# A minibinder against Sm D2

An arginine stood at the end of a largely hydrophobic strand in small nuclear ribonucleoprotein Sm D2, just where the chain turned into its C-terminal tail. Strand, arginine and tail formed much of the site for a 64-residue, three-helix minibinder. All structures and binding changes described here were computed, not measured.

Target sequence: MSLLNKPKSEMTPEELQKREKEEFNMGPLSVLTQSVKNNTQVLINCRNNKKLLGRVKAFDRHCNMVLENVKEMWTEVPKSGKGKKKSKPVNKDRYISKMFLRGDSVIVVLRNPLIAGK

Starting binder sequence: SPPYTAEFFAAELEGNIQRAKGSKEDRQAAKEFLEWMLIVFPNNKPIYLEYKREIRKTIKKLEQ

Predicted structure:
Amino acid sequence: MSLLNKPKSEMTPEELQKREKEEFNMGPLSVLTQSVKNNTQVLINCRNNKKLLGRVKAFDRHCNMVLENVKEMWTEVPKSGKGKKKSKPVNKDRYISKMFLRGDSVIVVLRNPLIAGK
Amino acid sequence: SPPYTAEFFAAELEGNIQRAKGSKEDRQAAKEFLEWMLIVFPNNKPIYLEYKREIRKTIKKLEQ
């Protein structure tokens, strides 16, 4: 199982194909692979301060992905303009039936841990 | 499918955090996300307390 440690420039086409398969099933992308295989939700942290909870329909090695049944979550702090020092954050969400997510927006991907408590 | 044990959760956290080590902004964003998880996870089951323990360890690693 050493193809992940071998430079790609030294690989034959057959080795490259096998490495890709290993990368998706045994590497850090395995969370996404399991979401597609098992129809399970993932929790994603994005650079725009939004969290996405959804199912992965398809993805690539760069974490570009098509998501379905997405709950997008974020917080906002209302501004009064009167110099109040405390404003309570307000939790916001919205539903997105299907979306494309660029991999360069992704910081953290986890299996949905919140279901364990419900 | 196998249960989502605290050990497996910790391994997934570690793999994701390696992506964030490359920049100060990414480490800070990952830390804030982990802190959000500490707030939203309930305290009413042992598994959530175990997840929170692993999250706190990971936050400390990001601060190094």
């Amino acid at each position: 199982m050493s193809l992940l440690n071998k430079p790609k420039s030294e690989m034959t086409p057959e080795e490259l194909q096998k490495r890709e398969k290993e990368e998706f099933n045994m590497g850090p992308l395995s969370v996404l692979t399991q979401s597609v295989k098992n129809n399970t939700q993932v929790l994603i942290n994005c650079r725009n301060n939004k969290k996405l909870l959804g199912r992965v329909k398809a993805f690539d090695r760069h974490c570009n992905m098509v998501l379905e049944n997405v709950k997008e979550m974020w917080t906002e702090v209302p501004k009064s303009g009167k110099g109040k020092k405390k404003s309570k954050p307000v939790n916001k969400d919205r539903y997105i039936s299907k979306m494309f997510l660029r991999g360069d927006s992704v910081i953290v991907v986890l299996r949905n841990p919140l279901i364990a408590g419900k | 499918s196998p249960p989502y044990t605290a050990e497996f959760f910790a391994a997934e956290l570690e793999g994701n955090i390696q992506r964030a080590k490359g920049s100060k902004e990414d480490r800070q964003a990952a830390k804030e996300f982990l802190e959000w998880m500490l707030i939203v996870f309930p305290n009413n089951k042992p598994i959530y307390l175990e997840y929170k323990r692993e999250i706190r360890k990971t936050i400390k690693k990001l601060e190094q």

In the starting model, the binder's first two helices lay against the target strand from I107 to that arginine, R111, while its loops and third helix met the tail from P113 to G117. Each step mutated the best design so far, called the parent sequence.

## Step 1. E12I, A29V and F33L

For the variant carrying E12I, A29V and F33L, predicted affinity declined steeply. In the parent sequence, E12 of helix 1 formed a salt bridge with target R111. On helix 2, A29 grazed the target, and F33 rested on target L43, N45, K51 and V108. The variant could not be placed reliably and was set aside. Losing the charge or the ring may have mattered, but neither effect was isolated.

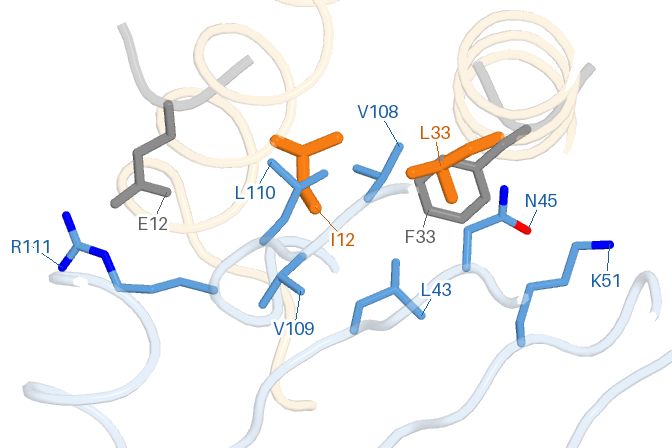
F33L and E12I laid onto the parent's pose, with old side chains gray, new ones orange and target residues, including L43, V108 and R111, blue. Here and below, any dashes link polar atoms that lie close in one sampled model; the text follows the consensus of the predictions, so the two can differ.

## Step 2. E12R

When E12R was made, predicted binding went down sharply. The glutamate had lain against target V31 and paired with R111. An arginine there would set two positive charges side by side, a plausible reason why no dependable complex emerged. E12 stayed.

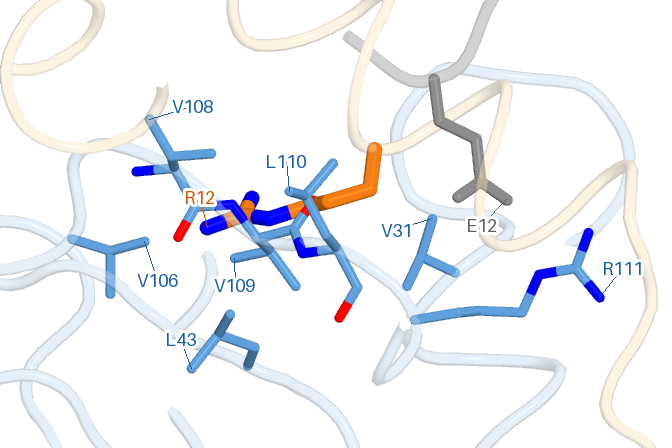
E12R laid onto the parent's pose, with target residues including V31, V109 and R111.

## Step 3. F8E

F8E boosted predicted binding. On helix 1, a phenylalanine that only brushed target R111 became a glutamate that formed a salt bridge with it. Binder P3 also settled on target P113, and binder Y4 hydrogen-bonded to the R111 backbone. These gains apparently outweighed the loss of binder E12's contacts with V31 and R111 and of binder Y48's hydrogen bond to target L114. F8E entered the parent sequence.

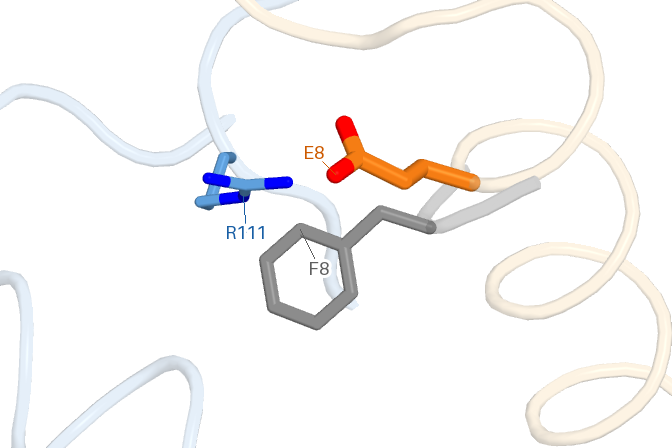
F8E beside target R111.

## Step 4. M37L

Grafting M37L onto the parent sequence left its modelled grip about the same. The helix 2 methionine had packed against target L110, whereas the shorter, branched leucine only skimmed L43 and L110. In possible compensation, binder F33 reached L110 and binder R19 hydrogen-bonded to the target backbone at G103 and V106. The mutation was not kept at this step.

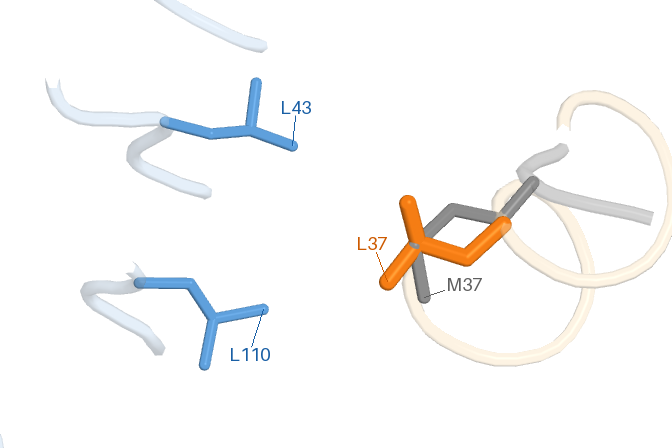
M37L with target L43 and L110.

## Step 5. R19K

For the R19K variant, computed affinity held roughly steady. The helix 1 arginine had made glancing contact with target C63, V106, I107 and V109, and lysine kept the charge but found no lasting partner. Binder E12 regained its salt bridge to target R111, and binder F33 met target L110, without a net benefit. R19 remained.

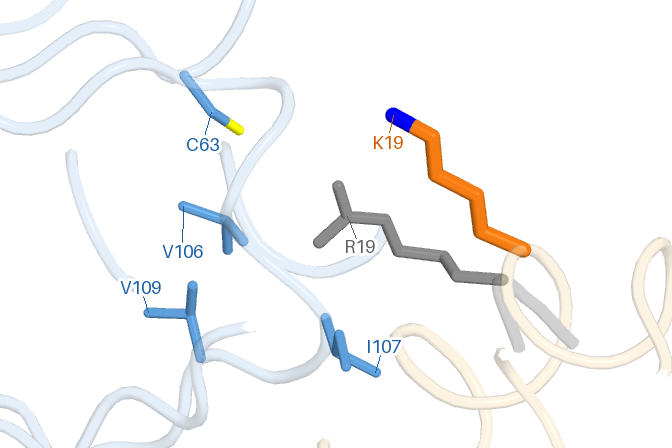
R19K with target C63, V106, I107 and V109.

## Step 6. A30Y

With A30Y in the binder, predicted binding went down. The small helix 2 alanine had sat just within reach of target N45, I107 and V108. Tyrosine packed against V108, and binder F33 gained target L110, so the contacts alone did not explain the decline. One possibility was the cost of fitting a bulky ring and its polar hydroxyl against a hydrophobic strand. Alanine was retained.

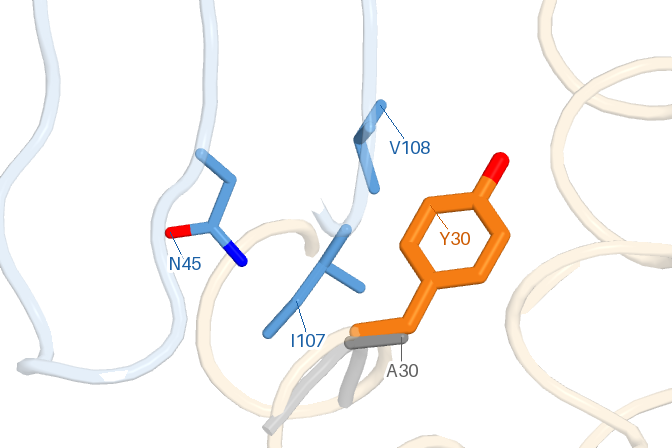
A30Y with target N45, I107 and V108.

## Step 7. A20V

A20V strengthened binding in the model and was carried forward. Both alanine and valine at this helix 1 position touched target I107 only lightly. Elsewhere, binder E12 returned to target V31, while binder P3 and W36 left target P113 and M73, respectively. A little more hydrophobic bulk beside I107 may have helped, though the contacts gave no clear reason.

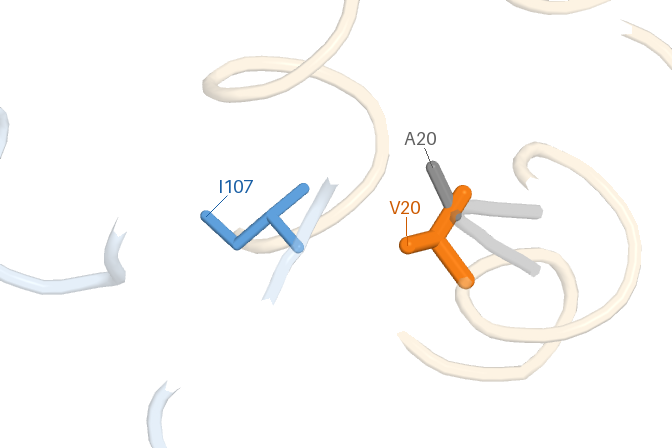
A20V beside target I107.

## Step 8. F41L

Introducing F41L tightened the parent sequence's predicted grip. From the loop after helix 2, leucine covered target P113 and L114, as phenylalanine had. New packing joined binder Y4, W36 and M37 to target N112, M73 and L43, respectively, although binder P3 and Y4 lost hydrogen bonds to target R111. The smaller side chain perhaps let the surrounding surfaces settle together. F41L was adopted.

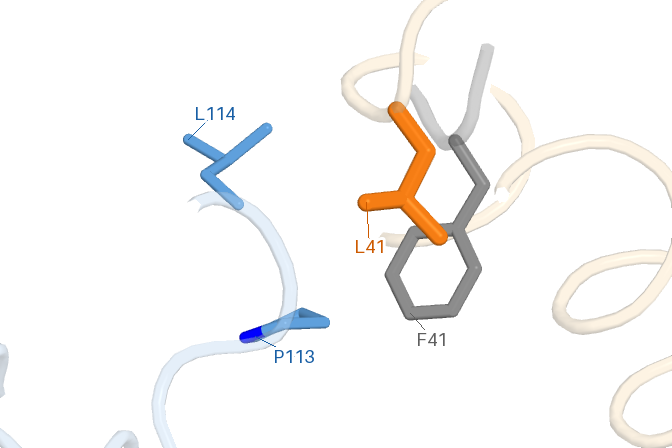
F41L with target P113 and L114.

## Step 9. E8S, F9L and M37L

For the variant combining E8S, F9L and M37L, predicted affinity improved. Serine at binder position 8 had no stable contact, and the salt bridges to target R111 from both position 8 and E12, whose pairing came and went between models, were lost. Binder position 9 moved from target P113 to L110, while position 37 moved from L43 and L110 to P113.

The binder's N-terminus also engaged: S1 hydrogen-bonded to the backbone of target N38, and P2 lay against N38 while its backbone bonded to R111. Since M37L alone had been neutral in an earlier parent, the two leucines may have repacked together, but no single mutation could be credited. All three joined the parent sequence.

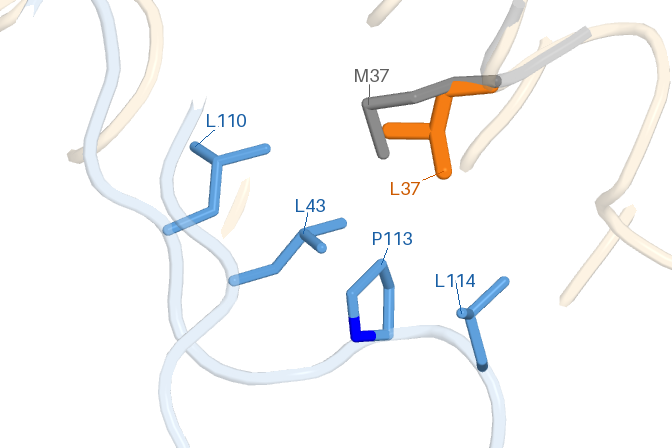
M37L with target L43, L110, P113 and L114.

## Step 10. A30F

When A30F was made, computed binding stayed about level. The ring packed against target V108, where alanine had merely grazed I107 and V108. The contrast with tyrosine suggested that the hydroxyl had been the liability, although the parent sequence had also changed in between. Neither ring brought a benefit, and A30 stayed.

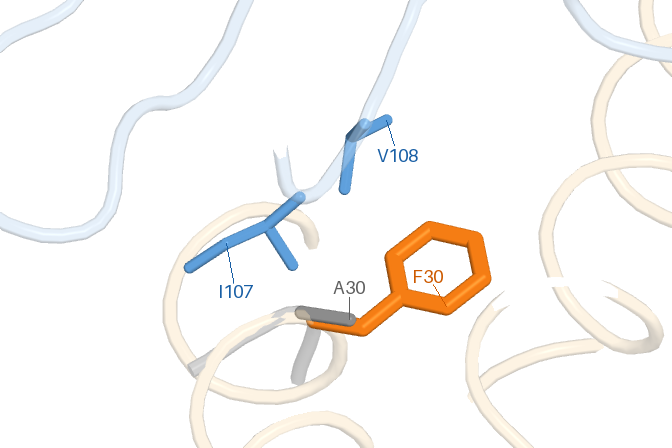
A30F with target I107 and V108.

## Step 11. G15A

G15A did not appreciably alter predicted binding. The added methyl group on helix 1 turned a faint contact with target G27 and P28 into packing. However, binder P2 left target N38, and binder R19 lost a hydrogen bond to target G103. Gains and losses may have cancelled, and glycine was kept.

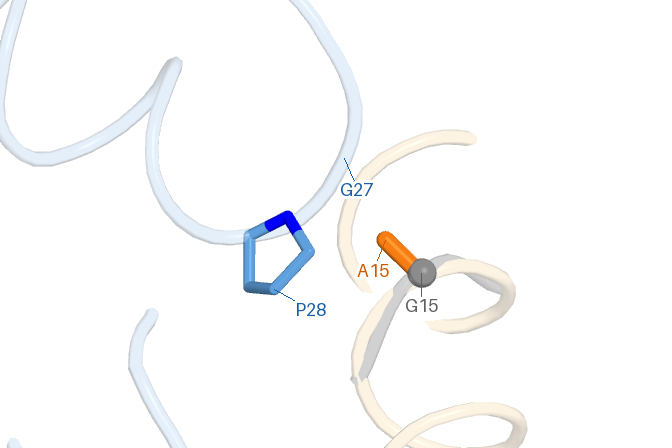
G15A with target G27 and P28.

## Step 12. S1Q, A30F and K45N

Grafting S1Q, A30F and K45N onto the parent sequence left its expected grip essentially unchanged. Glutamine at the N-terminus traded a hydrogen bond to target N38 for packing, and F30 again met target V108. In the loop before helix 3, asparagine gave up the lysine's hold on target G117 and only brushed A116. Binder I47 and Y48 gained packing on target A116 and L114, respectively, perhaps offsetting that loss. None of the mutations was carried forward.

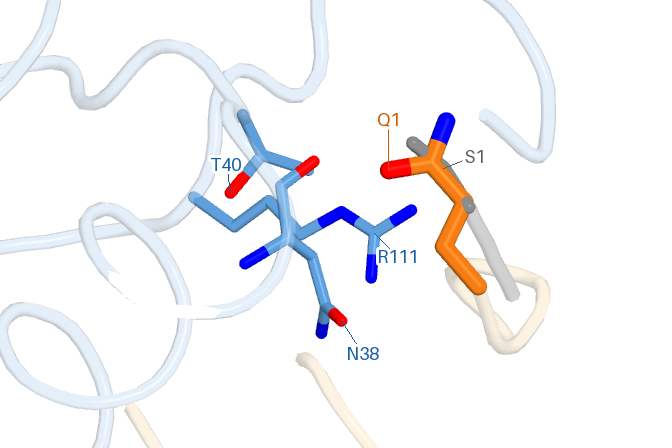
S1Q with target N38, T40 and R111.

## Step 13. K45N

For K45N alone, modelled affinity held about steady. The binder's lysine had lain against target G117 and hydrogen-bonded to its backbone, whereas asparagine made no persistent contact. Interactions so near the end of the target chain, which was probably mobile, seemed to be worth little. The parent sequence kept K45.

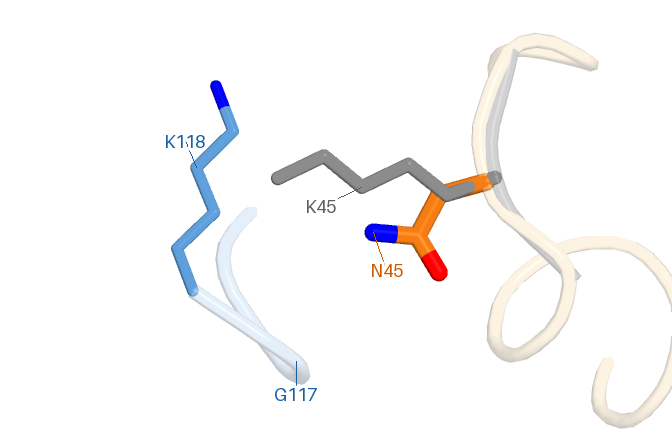
K45N with target G117 and K118.

## Step 14. Y4F

With Y4F in the N-terminal loop, predicted binding stayed much where it was. Phenylalanine preserved the packing on target R111, N112 and P113 but could not hydrogen-bond to the R111 backbone. Binder R19 also lost its bond to target G103. The hydroxyl appeared dispensable, but removing it gained nothing, and Y4 remained.

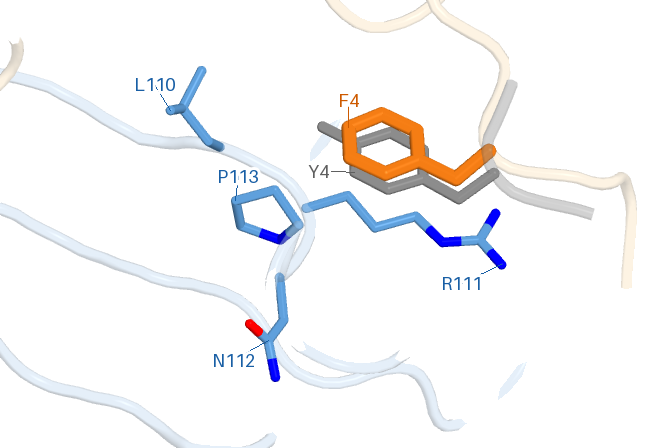
Y4F with target L110, R111, N112 and P113.

## Step 15. W36D, L37W and K45W

Together, W36D, L37W and K45W greatly reduced predicted binding. In the parent sequence, W36 had covered target K51 and M73, L37 had met P113, and K45 had held G117. The variant had no credible docked arrangement and was dropped. Replacing a broad ring with a small charge, or crowding a leucine's space with tryptophan, could have disrupted the face of helix 2, but the effects were not separated.

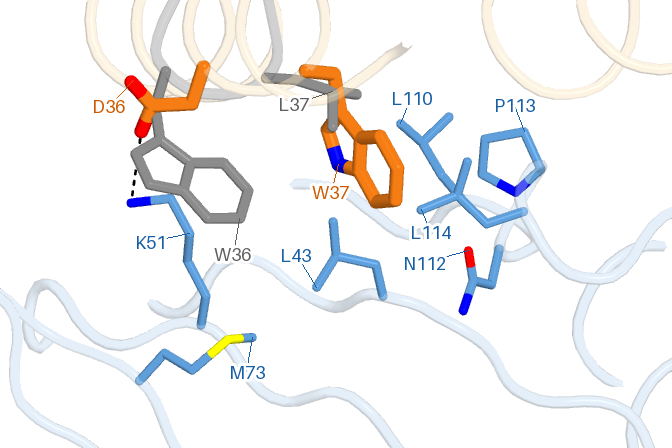
L37W and W36D with target residues including K51, M73, L110 and P113.

## Step 16. L13R, R19M and F33G

Adding L13R, R19M and F33G severely loosened the parent sequence's predicted grip. Binder L13 and F33 had shared target L110, with F33 also spanning L43, N45, K51 and V108. Binder R19 had rested on target P28 and bonded to the backbone of G103 and V106. No trustworthy pose was found. The combination put a charge at a hydrophobic contact, removed hydrogen-bond donors and replaced a large ring with helix-weakening glycine, any of which might have contributed. The parent sequence stood.

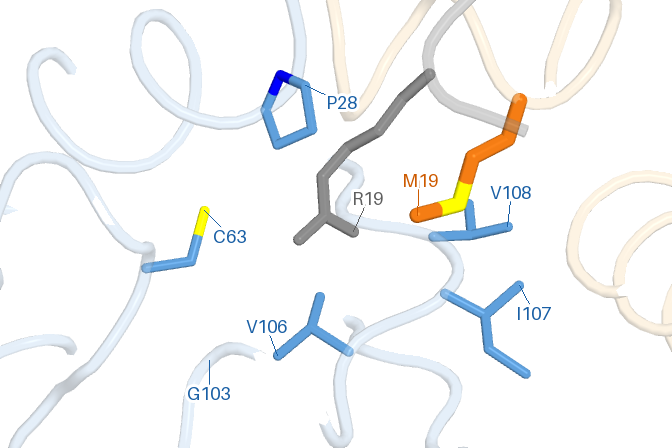
R19M laid onto the parent's pose, with target residues including P28, G103 and V106.

## What the predictions favored

The best design came from step 9 and differed from the start by F8S, F9L, A20V, M37L and F41L. It was predicted to bind far better than the starting binder, through a confidently modelled interface.

Final binder sequence: SPPYTAESLAAELEGNIQRVKGSKEDRQAAKEFLEWLLIVLPNNKPIYLEYKREIRKTIKKLEQ

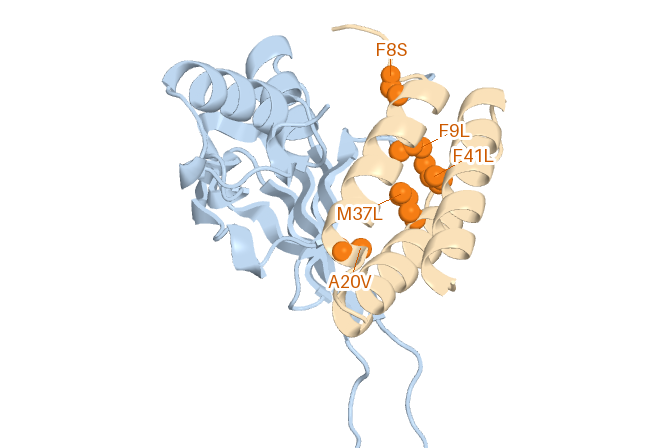
The whole final complex, with the target pale blue, the binder pale orange and side chains that differ from the start as orange spheres.

The predictions favored a hydrophobic face fitted to the target's strands and the start of its tail. Binder L9 and L13 met target L110, aromatic F33 spanned the patch around L43 and V108, and W36 covered K51 and M73. Binder Y4, L37, L41 and Y51 surrounded target P113. Leucine was preferred to phenylalanine at position 41 and valine to alanine at 20, while either tyrosine or phenylalanine served at 4.

Polar side chains mostly addressed the target backbone, with binder E12 at R111, N16 at V109, and R19 at G103 and V106, while binder D26 paired with target R47. The best design needed no salt bridge to R111, and its hold on G117 seemed optional.

The predictions argued against arginine at binder position 12 and tyrosine at 30, where alanine sufficed. On the less direct evidence of combined mutations, they also favored keeping the rings at 33 and 36 and avoiding charge at 13 or great bulk at 37.